A binder for the plastocyanin-like domain of human coagulation factor V faced a problem of mixed chemistry. The site lay mostly on beta strands, where greasy side chains sat beside small hydroxyl groups and amides. Covering such a surface means shielding its nonpolar parts from water while leaving its polar groups with hydrogen-bond partners.

Target sequence: TQKTFDKQIVLLFAVFDESKSWSQSSSLMYTVNGYVNGTMPDITVCAHDHISWHLLGMSSGPELFSIHFNGQVLEQNHHKVSAITLVSATSTTANMTVGPEGKWIISSLTPKHLQAGMQAYIDIKNC

Starting antibody Fv: VH: QVQLVQSGAEVKKPGASVKVSCKAFGYTYDIDLIHWVRQAPGQGLEWVGWILMFAGITNYAQKFQGRVTMTRDTSISTAYMELSRLRSDDTAVYYCARYDWDSRGLDIWGQGTMVTVSS VL: DIQMTQSPSSVSASVGDRVTIACRASESISNNLNWYQQRPGKAPQLLIYAASSLQSGVPSRFSGSGSGTDFTLTINSLQPEDFATYYCQQGPLLSLTFGGGTKLEIK

All structures were generated by computer, and every effect on binding was predicted from them rather than measured. Numbering runs sequentially along each chain, with antibody residues marked VH or VL.

In the starting model, VH Ile31 of CDR-H1 rested on target Gln8. From CDR-H2, VH Trp50, Leu52, Phe54 and Ile57 together covered target Val10, Leu12, Asn33 and Met58. In CDR-H3, VH Tyr99, Trp101 and Arg104 gathered around target Ser91, while VL Leu93 of CDR-L3 met target Leu56 and Ala89. Each step was made on the best design so far and compared with it.

The first step was VL L93I, and predicted binding suffered. The leucine had packed against target Leu56 and formed a backbone-to-backbone hydrogen bond with target Ala89. Isoleucine kept both and added packing on that alanine. Elsewhere, VH Tyr29 gained contacts with target Asp6 and Lys7, but VH Leu52 lost target Leu12 and VH Phe54 lost target Asn33. Branching closer to the backbone may have shifted how the whole Fv sat. Leucine was kept.

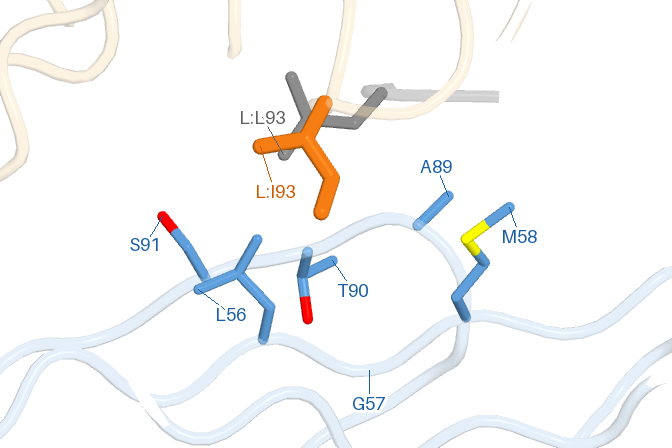
VL L93I beside target Leu56, Ala89 and Thr90, with the old side chain in gray, the new one in orange and target residues in blue. Each close-up shows one of several predicted models, with close polar atoms joined by dashes; some don't hold up in repeat predictions, and the text doesn't count them.

VH D102Y, in CDR-H3, was a large loss for predicted binding. The aspartate had only grazed target Thr93, yet with tyrosine the antibody could not be placed reliably on the target. A bulky ring may not have fitted there, or the loop may have depended on the aspartate for its shape. The mutation was dropped.

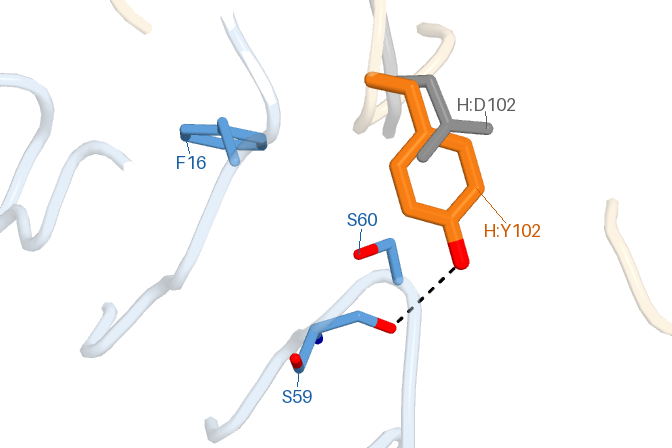
VH D102Y with target Phe16, Ser59 and Ser60, the old binder laid onto the new pose.

With VH D32E, modelled engagement of the target waned. This mutation in CDR-H1 kept the charge and added a methylene group, and neither acid made a lasting contact with the target. VH Tyr29 picked up target Gln8, but VH Leu52 came away from target Leu12 and VH Trp101 from target Val10. The cost therefore seemed indirect, paid in nonpolar packing by other loops. Aspartate stayed.

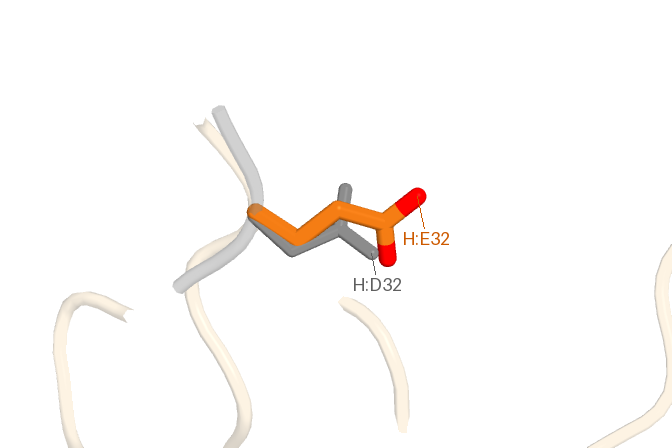
VH D32E, with no target residue near enough to be drawn.

The next step combined VH F54A, I57T and R104H, and predicted binding went down sharply. VH Phe54 had lain on target Val10 and Asn33, VH Ile57 had covered target Leu12 and Asn33, and VH Arg104 had hydrogen-bonded to the backbone of target Ser91. The variant had no dependable binding geometry. Less nonpolar surface and a shorter hydrogen-bond donor were plausible causes, but no single mutation could be blamed. All were discarded.

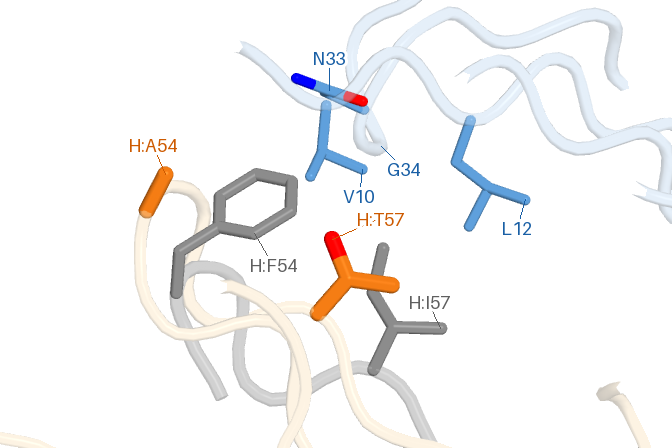
VH I57T and F54A beside target Val10, Leu12, Asn33 and Gly34.

The VH I31S variant was predicted to lose affinity. Isoleucine had packed against target Gln8, whereas serine only brushed target Gln8 and Val10. Even a polar residue such as glutamine offers methylene groups to pack on, and serine was probably too small to use them. New packing between VL Leu93 and target Ala89 did not compensate, and the starting design remained the best so far.

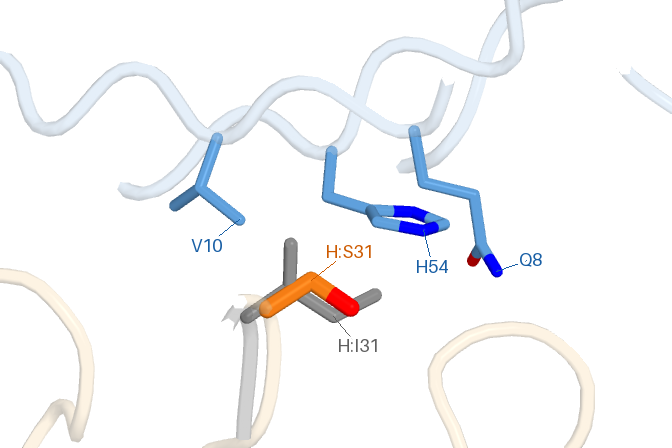
VH I31S beside target Gln8, Val10 and His54.

When VH T28L, VH F54I and VL L94Q were made together, predicted binding improved. VH position 28 had no persistent target contact before or after. VH Ile54 gave up the ring's packing on target Val10 and Asn33. VL Gln94 skimmed target Met58 and Ala89, as the leucine had, and also reached target Ser59, while VL Leu93 gained packing on target Ala89. Glutamine may have suited a partly exposed position, but the contacts did not clearly explain the gain or assign it to one mutation. All three were carried forward.

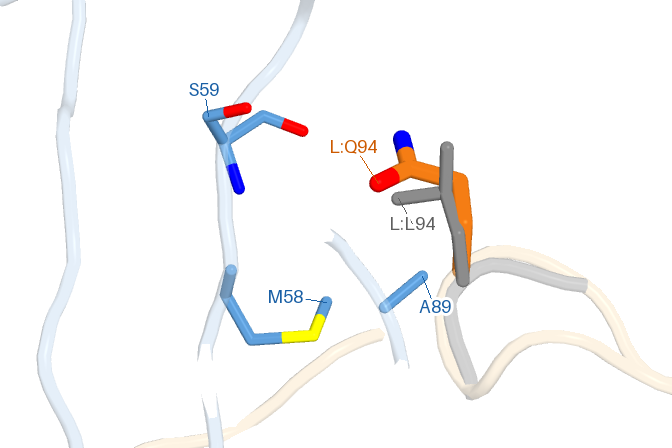
VL L94Q beside target Met58, Ser59 and Ala89.

VL L93D was a heavy loss for computed binding. The leucine had been lying against target Leu56 and Ala89, its backbone bonded to the latter, and the aspartate variant gave no trustworthy pose. Burying a carboxylate against nonpolar side chains strips away its water with little in return, which was the likely penalty. Taken with the isoleucine result, this suggested that both shape and hydrophobicity mattered here. Leucine was retained.

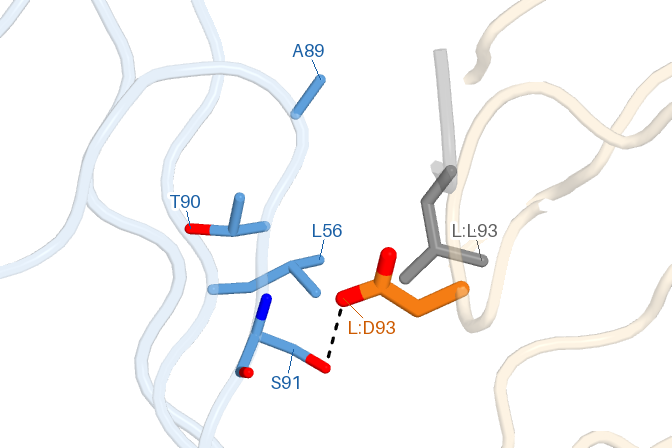
VL L93D with target Leu56, Ala89, Thr90 and Ser91, the old binder laid onto the new pose.

For the variant carrying VH I57L, VL P92L and VL Q94L, predicted engagement waned steeply. Beforehand, VH Ile57 had covered target Leu12 and Asn33, VL Pro92 had rested on target Ala89, and VL Gln94 had lightly touched target Met58, Ser59 and Ala89. Afterwards the complex was too uncertain for contacts to be read, so the cause remained open. None of these mutations was adopted.

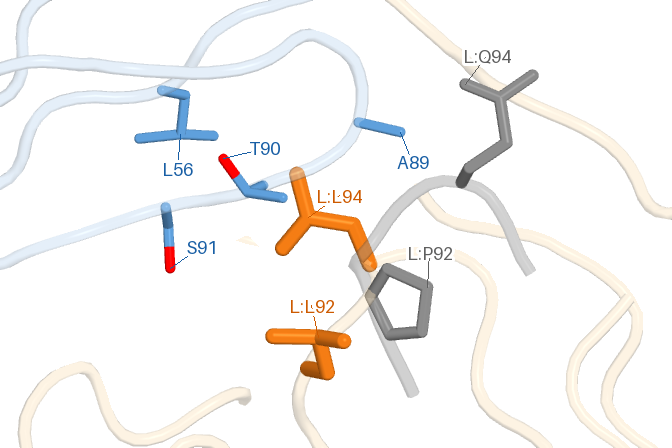
VL Q94L and P92L with target Leu56, Ala89, Thr90 and Ser91, the old binder laid onto the new pose.

Next came VH R104K, and predicted binding went up. Lysine made the same hydrogen bond from CDR-H3 to the backbone of target Ser91 as arginine had, so the contacts alone did not account for the difference. Both side chains are long and positively charged, but the compact ammonium group may have been easier to accommodate than the broad guanidinium. This variant became the best design so far.

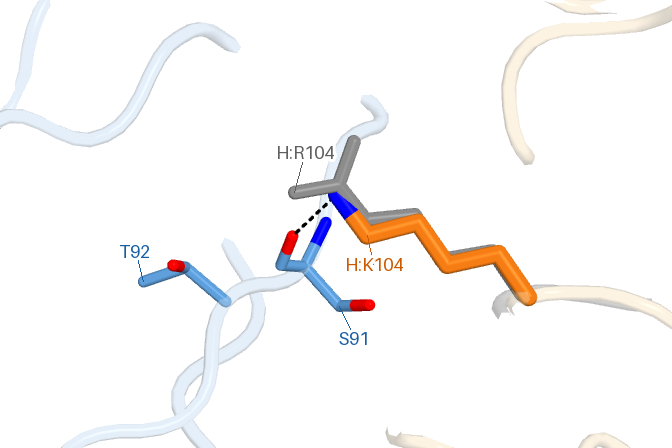
VH R104K beside target Ser91 and Thr92.

The VL P92N variant was computed to gain affinity. By this stage the proline only grazed target Ala89, and asparagine did no more. The changes appeared around it, where VH Trp50 gained packing on target Leu56, VL Leu93 on target Thr90, and VL Gln94 on target Met58. Proline's ring restricts the backbone, and removing it may have let CDR-L3 settle closer to the strands. The mutation was carried forward.

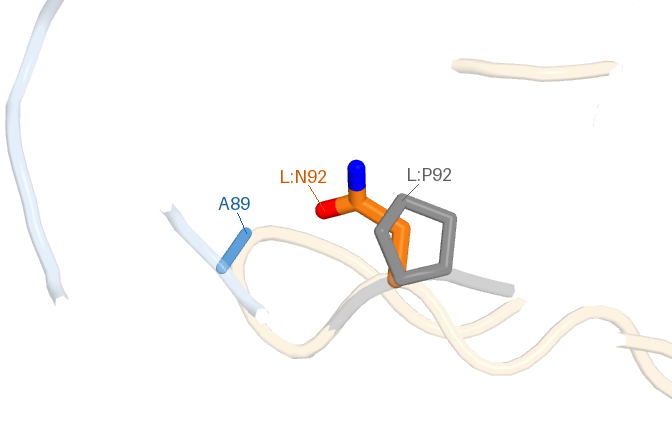
VL P92N beside target Ala89.

As for VL N92L, predicted binding was essentially unaffected. Leucine made glancing contact with target Thr90 as well as Ala89, and the neighboring contacts that had arrived with asparagine disappeared. Since their loss cost little, they were unlikely to be the whole reason for the previous gain. Relief from proline fitted both results better. Asparagine stayed in place.

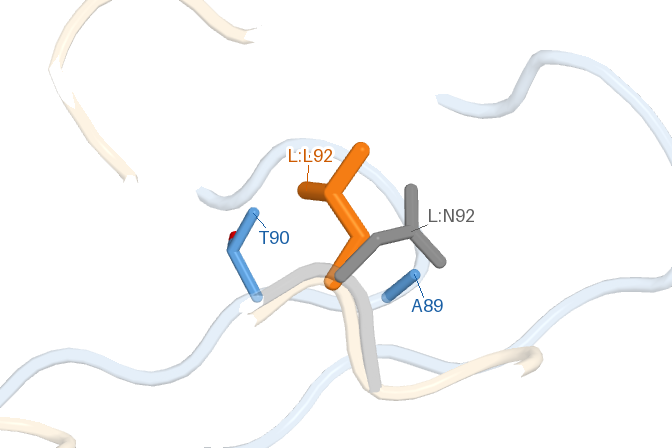
VL N92L beside target Ala89 and Thr90.

Together, VH I54V, VL Q94L and VL S95G were a slight loss for predicted binding. VH Val54 brushed target Val10 and Asn33, where isoleucine had brushed only the latter. VL Leu94 extended the glutamine's packing on target Met58 to target Ser59 and Ala89, and VL position 95 held no steady contact either way. VH Trp50 exchanged target Leu56 for Leu12. Glycine may have loosened the loop, although the effects could not be separated. Broader contact had brought no benefit, and the set was left behind.

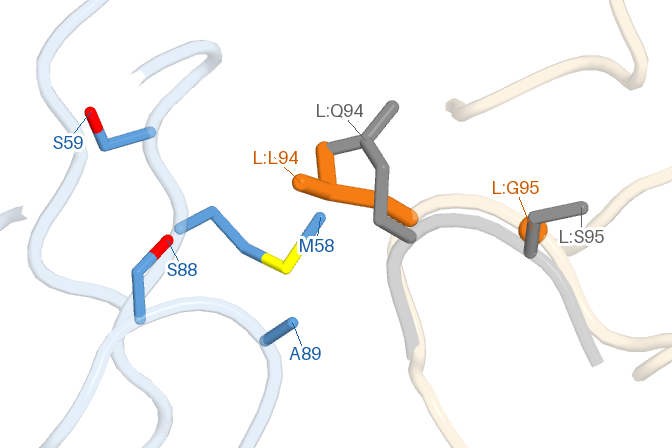
VL Q94L and S95G beside target Met58, Ser59, Ser88 and Ala89.

With VH W101Q, modelled engagement fell away greatly. The tryptophan in CDR-H3 had spanned target Val10, His54 and Ser91, and without it no convincing pose emerged. An indole offers a broad, rigid face that can bridge neighboring strands, which a narrow, flexible glutamine presumably could not replace. Tryptophan was kept.

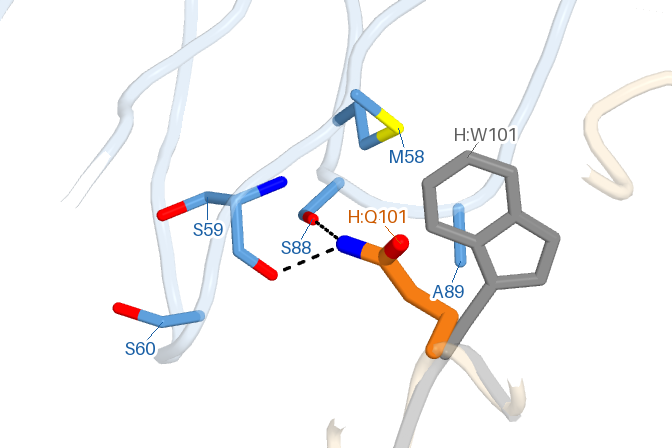
VH W101Q with target Met58, Ser59, Ser60, Ser88 and Ala89, the old binder laid onto the new pose.

When VH I57L was made alone, predicted binding stayed about level. Leucine preserved the isoleucine's packing on target Leu12 and Asn33 and added target Gly34, while VH Trp50 gained target Leu12. This part of CDR-H2 apparently accepted either isomer, and isoleucine was retained. Leucine had now been tolerated singly at both VH 57 and VL 92, so the earlier steep loss involving them may have depended on the combination with VL Q94L or on the sequence background.

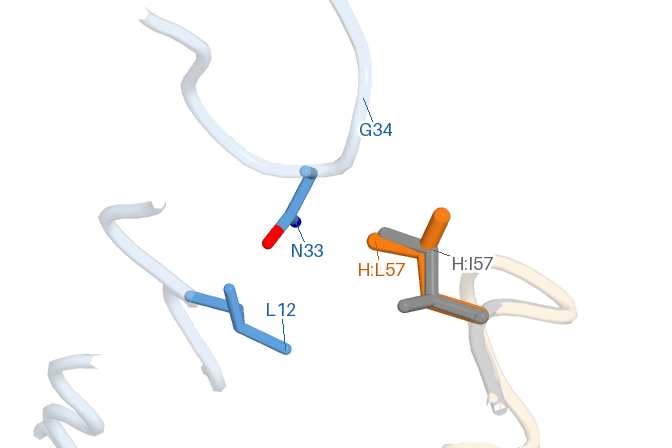
VH I57L beside target Leu12, Asn33 and Gly34.

The best design overall carried VH T28L, F54I and R104K with VL P92N and L94Q. Its predicted binding was far better than that of the start, and its interface was modelled with confidence.

Final sequence: VH: QVQLVQSGAEVKKPGASVKVSCKAFGYLYDIDLIHWVRQAPGQGLEWVGWILMIAGITNYAQKFQGRVTMTRDTSISTAYMELSRLRSDDTAVYYCARYDWDSKGLDIWGQGTMVTVSS VL: DIQMTQSPSSVSASVGDRVTIACRASESISNNLNWYQQRPGKAPQLLIYAASSLQSGVPSRFSGSGSGTDFTLTINSLQPEDFATYYCQQGNLQSLTFGGGTKLEIK

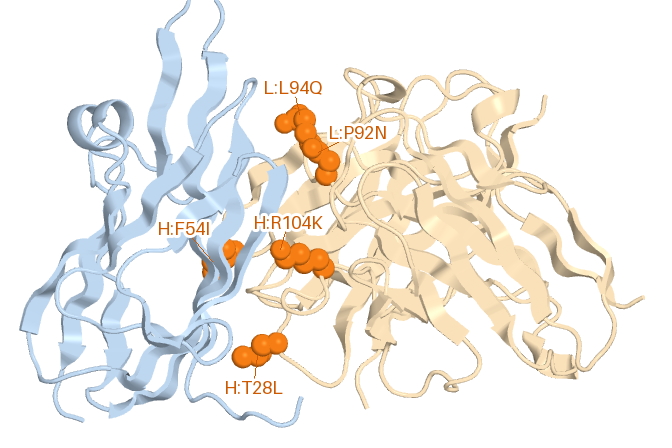
The whole final complex, with the target in pale blue, the binder in pale orange and side chains that differ from the start as orange spheres.

The predictions favored a binder that covered the strands with nonpolar side chains and hydrogen-bonded to target Ala89 and Ser91. The clearest preferences were for a broad aromatic at VH 101, leucine at VL 93 over target Leu56, and a substantial aliphatic side chain at VH 31 against target Gln8 and Val10. VH Trp50 and Leu52, neither of which was varied, extended the cover, together with isoleucine or leucine at VH 57. Target Ser91 took hydrogen bonds from VH Tyr99 and from VH 104, where lysine was preferred to arginine.

At the margins, the predictions favored asparagine or leucine over proline at VL 92, accepted glutamine at VL 94 against target Met58, and did not require a ring at VH 54. They argued against an acid or a beta-branched side chain at VL 93, smaller polar replacements at VH 31 and 101, and the larger residues tried in place of VH Asp32 and Asp102, even though those aspartates had little or no contact with the target.